User: The target is a plasmid stabilization protein from Sphingomonadaceae.
Target sequence: MRSLRISARAQAQLRKISAYIARESGHRGLADAFRRRLVQKGRRLASFPGTLGTARTDLGPDIRSTPVANYILIFRYTADTVDVLAVLHASCDTIAHFEAG
Starting nanobody, numbered sequentially: QVQLVETGGGLVQAGGSLRLSCAASGRSISDYNMAWFRQAPGTEREFVALISFLDYPQYADSVKGRFVISRDNDKNMAYLQMNSLKSEDTAIYYCGAVLLLGESGVVRASEFSYWGQGTQVTVSS

Model: All structures and outcomes here are computed predictions, not laboratory measurements.

User: In the first trial, how does Y56L change predicted binding relative to the starting design, our reference?

Model: It erodes it severely. The binder's Y56, in CDR2, lies against the target loop at L59, G60 and P61. With leucine there is no reliable pose, which suggests that this loop suits a flat ring better than a branched side chain.

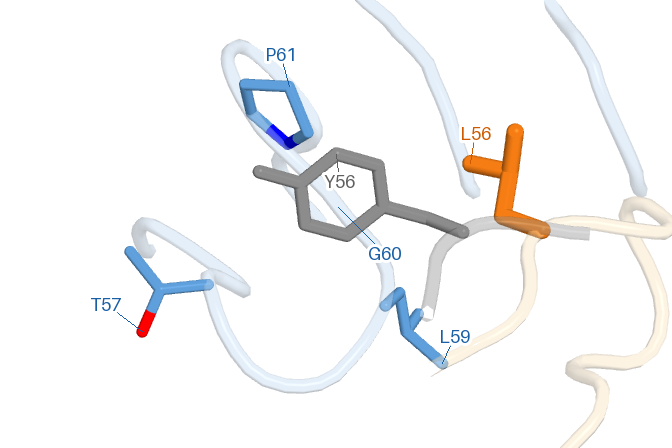
Y56L near target T57, L59, G60 and P61, with the old side chain gray, the new one orange and target residues blue. These views use one predicted model apiece and draw its polar contacts as dashes; some don't hold up in repeat predictions, and the text doesn't count them.

User: Predicted gain, loss or no change from L54N/L101M?

Model: A large loss. In the reference, CDR2's L54 touches target I63, while CDR3's L101 rests on target D58 and hydrogen-bonds to R56 through its backbone. Polar asparagine may suit I63 poorly, but the variant's placement is uncertain and either mutation could be responsible.

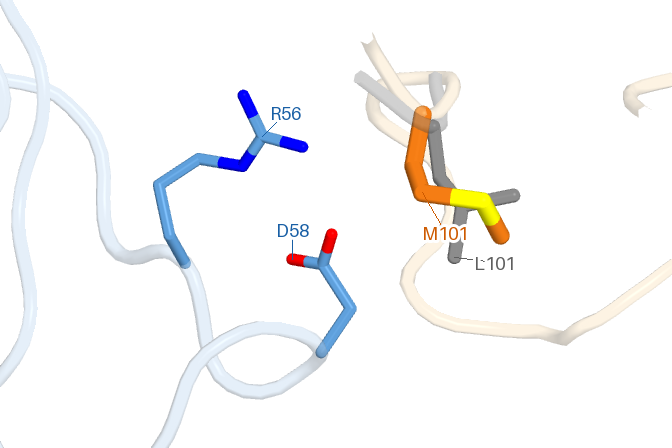
L101M overlaid on the reference pose, with target R56 and D58.

User: Would S30L/Y56R be a stronger or weaker candidate?

Model: Much weaker, the predictions suggest. The binder's S30, in CDR1, bonds to target R9 through its backbone, which leucine could in principle preserve. Arginine replaces the ring against the target loop with a flexible, charged chain. No dependable pose emerges to show which matters.

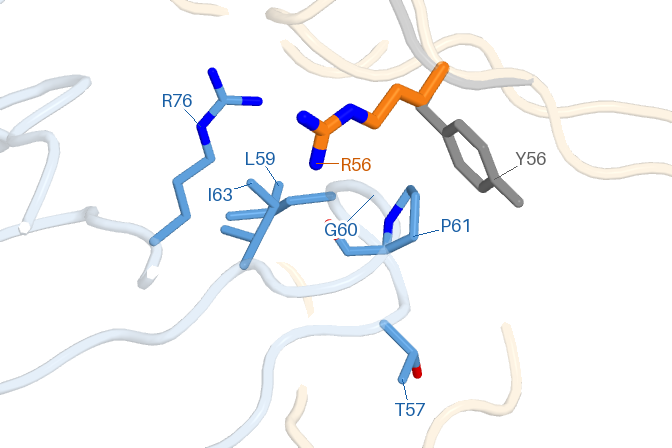
Y56R overlaid on the reference pose, with target T57, L59, G60, P61, I63 and R76.

User: If F53L/S113D were built, would it beat the reference?

Model: Probably not; it is predicted to fall short. The binder's F53, in CDR2, nestles among target R9, L59, I74, A86 and L88. Leucine keeps the backbone bond to R9 but packs only against L59, plausibly underfilling this largely hydrophobic patch. CDR3 position 113 only grazes target C92 either way.

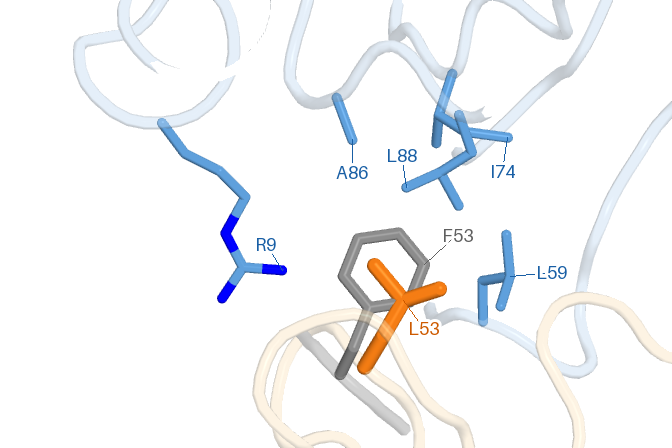
F53L among target R9, L59, I74, A86 and L88.

User: True or false: L99M is predicted to bind less tightly than the reference.

Model: False; it is predicted to bind more tightly and becomes the reference. In CDR3, L99 touches target C92 and I95, whereas methionine touches only C92. Its flexible chain may fit more comfortably, but the contacts do not explain the gain.

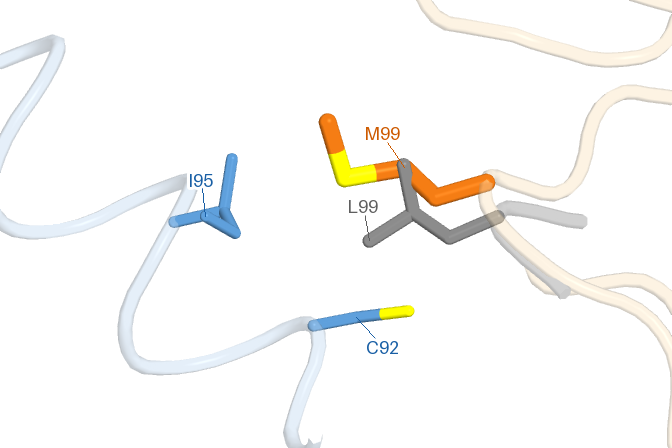
L99M beside target C92 and I95.

User: What does D31M/Q58Y do to predicted binding?

Model: It weakens it sharply. CDR1's D31 forms a salt bridge with target R9 and a hydrogen bond with Q13; methionine trades these for packing against L88, I95 and E99. The binder's F53 also loses its packing on R9. In CDR2, Q58Y shifts backbone-directed hydrogen bonding from target D58 to T57 and G60. Losing the charge pair is a likely cause, though not isolated.

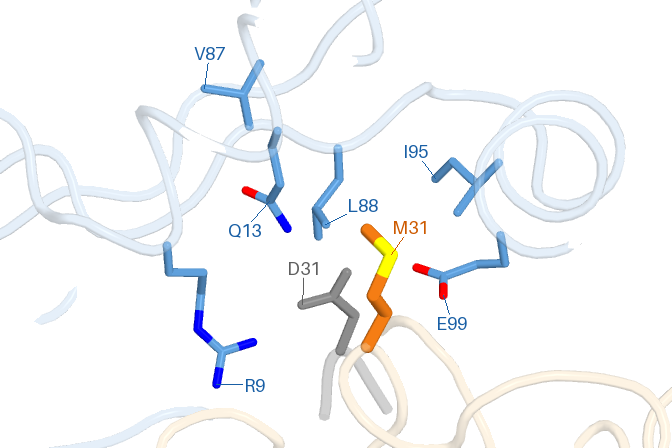
D31M with target R9, Q13, V87, L88, I95 and E99.

User: Is Y56G/L100P a predicted gain, a loss or no change?

Model: A heavy loss. Glycine removes the side chain covering the target's L59 to P61 stretch, and proline constrains CDR3 where L100 meets target R56 and I72. Either could explain why the model cannot settle on a pose.

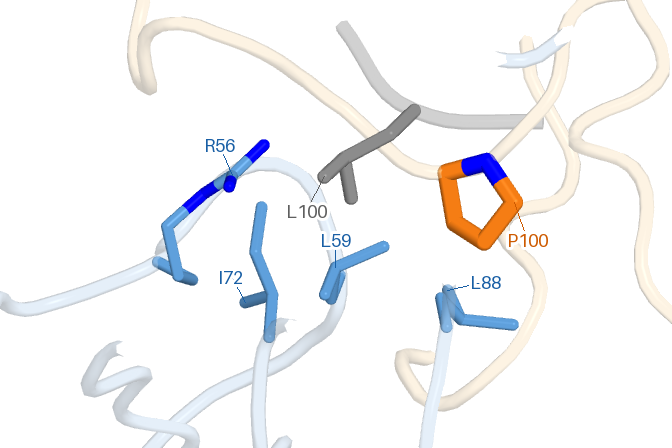
L100P overlaid on the reference pose, with target R56, L59, I72 and L88.

User: Does L101F/S104A make a stronger or weaker candidate?

Model: Stronger, by prediction, and both mutations carry forward. F101 keeps leucine's contacts with target R56 and D58, while A104 leans on R56, where serine had no consistent contact. The binder's G105 gains a backbone bond to D58, although D31 loses its bond to target Q13. CDR3 may sit more snugly, but neither mutation can claim sole credit.

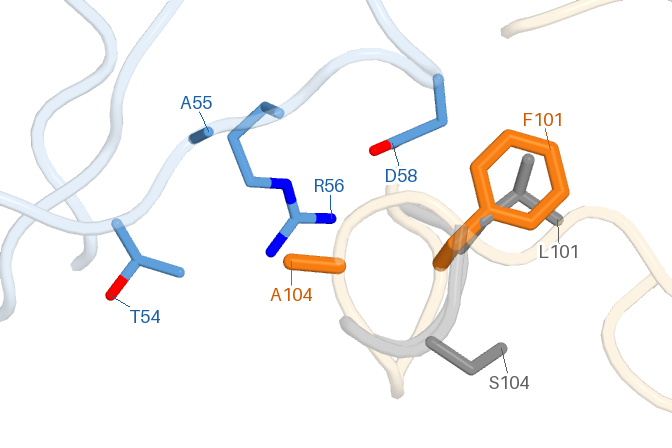
L101F/S104A with target T54, A55, R56 and D58.

User: Would F53L/A104T outdo this reference?

Model: Probably not; its modelled binding is weaker. Leucine retains the backbone bond to target R9 and touches L59 and L88, but gives up packing on R9 and A86. T104 meets target R56 as alanine does. Other contacts shift, with binder R27 leaving target A96, yet the recurring loss with F53L suggests the ring matters.

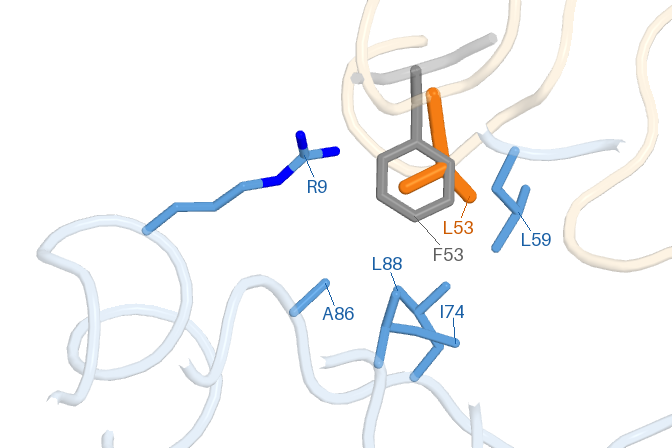
F53L with target R9, L59, I74, A86 and L88.

User: True or false: R27D/S52G lowers predicted affinity.

Model: True. CDR1's R27 rests on target A96 and bonds to its backbone; the shorter aspartate makes no lasting contact. CDR2's S52 packs against target L59 and bonds to its backbone, whereas glycine scarcely reaches it. Binder D31 regains its bond to target Q13, apparently too little compensation.

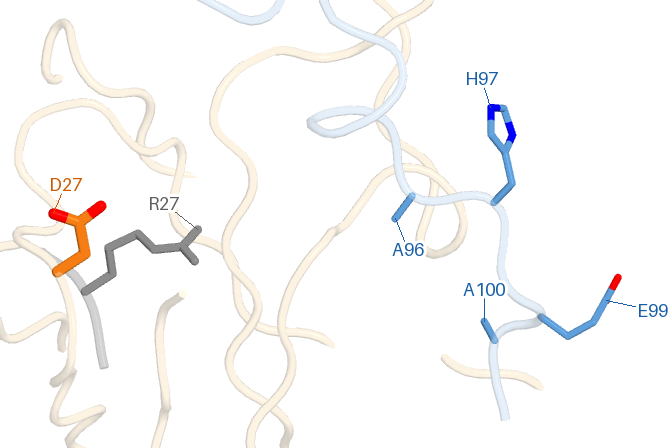
R27D near target A96, H97, E99 and A100.

User: How is D31E/S52L expected to change binding?

Model: It erodes it badly. Glutamate keeps the charge that pairs with target R9 but extends it, near the similarly charged target E99. Leucine replaces the small hydroxyl-bearing side chain beside target L59 with bulk. Both could disturb the fit, though without a trustworthy pose this remains inference.

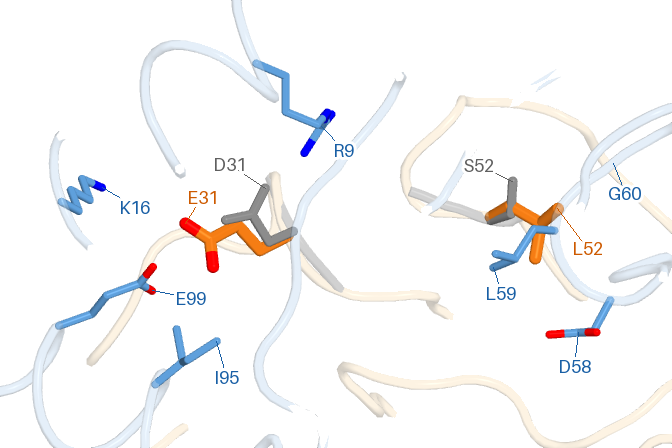
D31E/S52L overlaid on the reference pose, with target R9, K16, D58, L59, G60, I95 and E99.

User: Gain, loss or no change predicted for G102H/S113A?

Model: A gain, making this the reference. A113 settles against target D93, where serine had no stable contact, while CDR3 position 102 makes none before or after. Binder F53 picks up target I74, and binder L100 leaves target R56 and gains A90. The benefit may come from this repacking; each mutation's share is unknown.

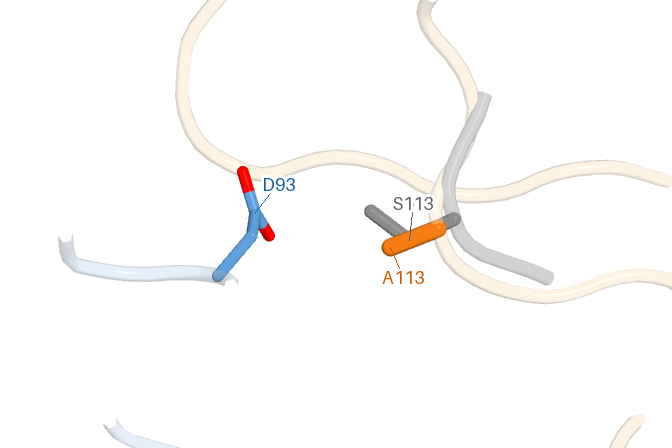
S113A beside target D93.

User: Is L100V/G105T a stronger or weaker prospect?

Model: Far weaker, as modelled. The binder's L100 contacts target A90 and C92, with a backbone bond to D93; the shorter valine meets I72 and L88 instead. T105 merely brushes target T57, losing glycine's backbone bond to D58, although binder A104 forms one. Two beta-branched residues may reshape CDR3 unfavorably.

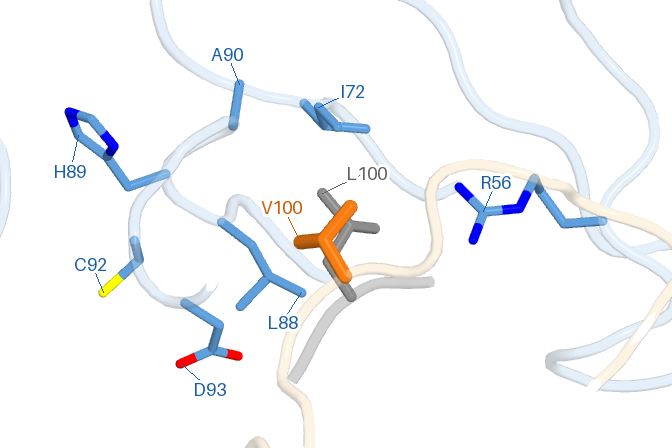
L100V with target R56, I72, L88, H89, A90, C92 and D93.

User: Assuming N33D/Y56W were made, would it beat the reference?

Model: Probably not; it is predicted to fall far short. CDR1's N33 only skims target L59, and aspartate would add negative charge near target D58. Tryptophan is aromatic but may be too large for tyrosine's place on the target loop. No convincing pose is available to test either idea.

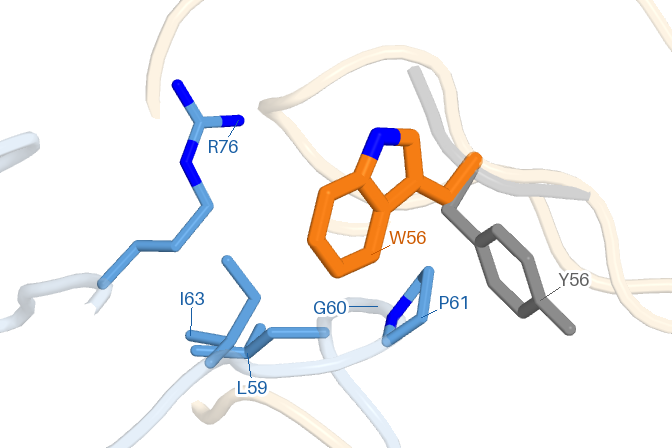
Y56W overlaid on the reference pose, with target L59, G60, P61, I63 and R76.

User: True or false: Y56R alone is predicted to bind less tightly than the reference.

Model: True. Arginine still lies along target L59 and G60 and adds a salt bridge to D62, but it loses P61 and approaches the positive R76. The new charge pair apparently cannot make up for the ring's fit.

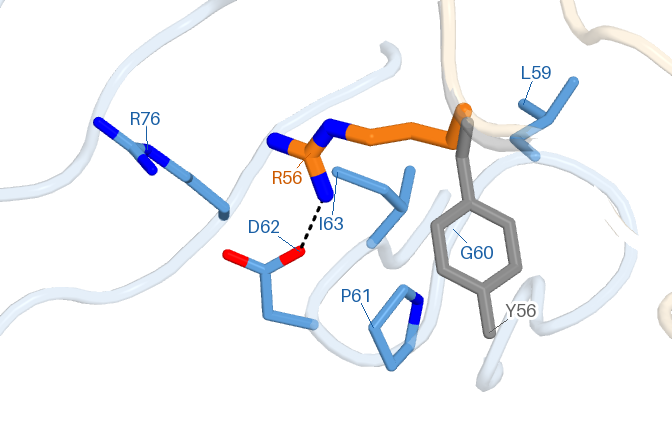
Y56R with target L59, G60, P61, D62, I63 and R76.

User: What is the predicted effect of N33L/M99K on binding?

Model: It reduces it. L33 presses on target D58 and L59, while K99 preserves methionine's packing on target C92 and D93 and its backbone bond to D93. However, binder F53 loses target I74 and binder L100 loses target A90, so added bulk at 33 may displace its neighbors.

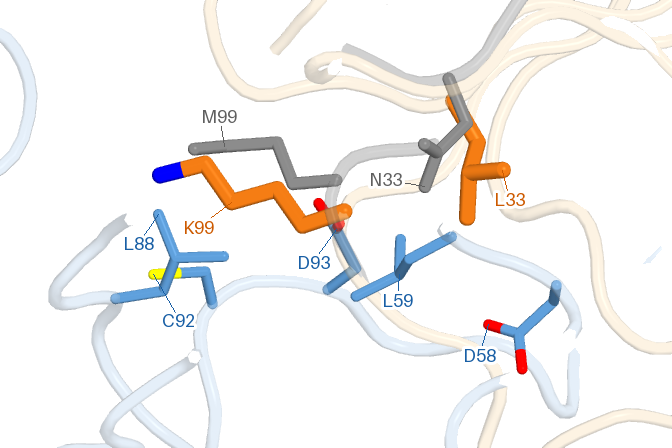
N33L/M99K with target D58, L59, L88, C92 and D93.

User: Does Y56R/A113V give a predicted gain, a loss or no change?

Model: A large loss. Arginine again misses target P61 and sits near R76, this time without the D62 salt bridge. V113 touches target D93 as alanine does, and binder F53 loses target I74. The drop exceeds that of Y56R alone, hinting that valine adds a cost.

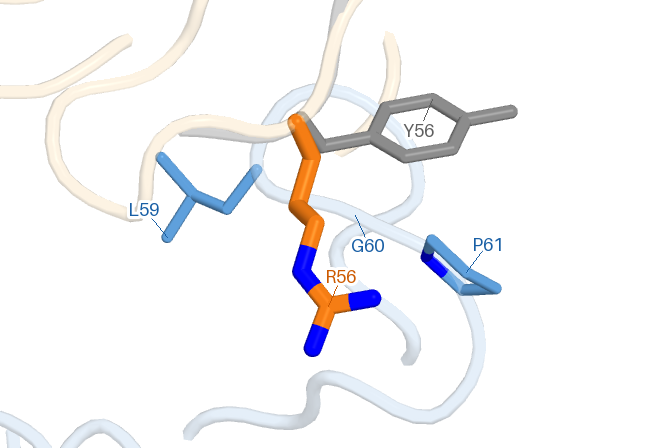
Y56R against target L59, G60 and P61.

User: Would N33Y be a stronger or weaker candidate?

Model: Much weaker, according to the model. Tyrosine packs against target D58 and L59 and hydrogen-bonds to D58. Meanwhile binder F53, Q58 and F101 lose contacts with target I74, T57 and D58, respectively. The ring seems to wedge in at the expense of established interactions.

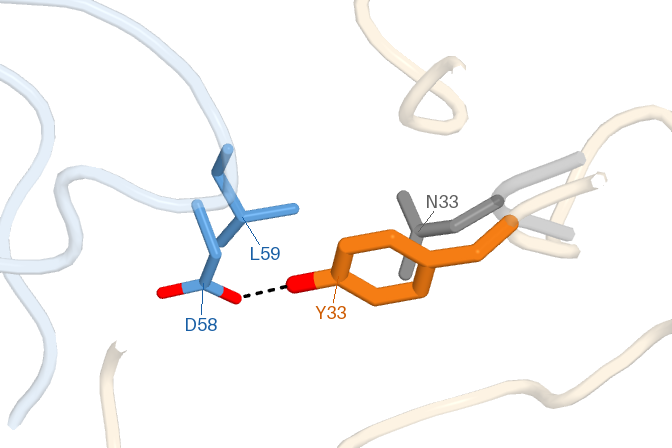
N33Y beside target D58 and L59.

User: If built, would Q58K/F101L beat the reference?

Model: Probably not; they are predicted to be about even, so the reference stays. Lysine gives up glutamine's bonds to the backbone of target T57 and D58, while binder L50 gains contact with D58. L101 keeps phenylalanine's contacts with target R56 and D58. Both positions appear tolerant, unless their effects cancel.

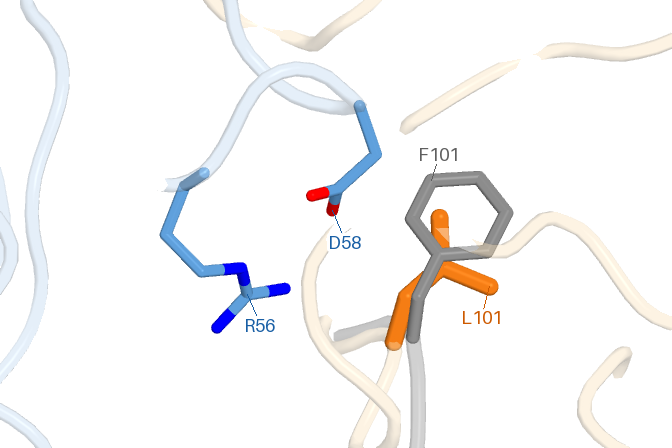
F101L with target R56 and D58.

User: Which design is best overall, and what does this target want?

Model: The best carries L99M/L101F/G102H/S104A/S113A, all in CDR3. It has a confidently modelled interface and is predicted to bind far better than the starting design.
Final sequence: QVQLVETGGGLVQAGGSLRLSCAASGRSISDYNMAWFRQAPGTEREFVALISFLDYPQYADSVKGRFVISRDNDKNMAYLQMNSLKSEDTAIYYCGAVMLFHEAGVVRASEFAYWGQGTQVTVSS

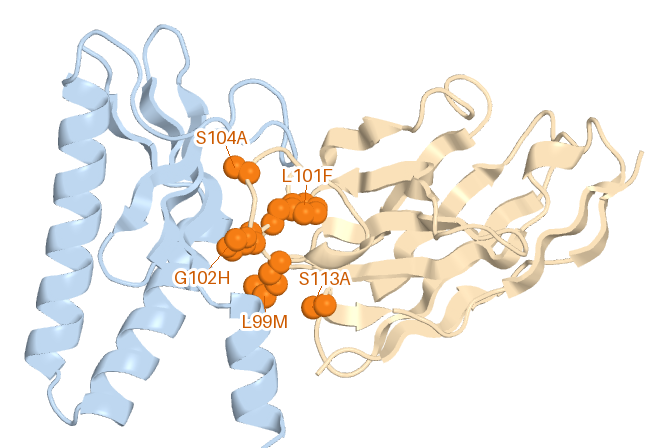
The final complex, with the target pale blue, the binder pale orange and the changed side chains as orange spheres.

The predictions favor keeping the binder's F53 on the hydrophobic patch around target L59, I74, A86 and L88, and Y56 against the L59 to P61 loop. They also favor the binder's short, acidic D31 at target R9, small polar S52 at target L59 and long R27 at target A96 and E99, though these three change only alongside other mutations.

In CDR3, they favor M99, L100 and a small A113 around target C92 and D93. Phenylalanine or leucine at 101, with compact A104 and G105, suits target R56 and D58. They disfavor replacing either CDR2 ring, adding bulk at binder position 33, and accepting new contacts that displace existing ones.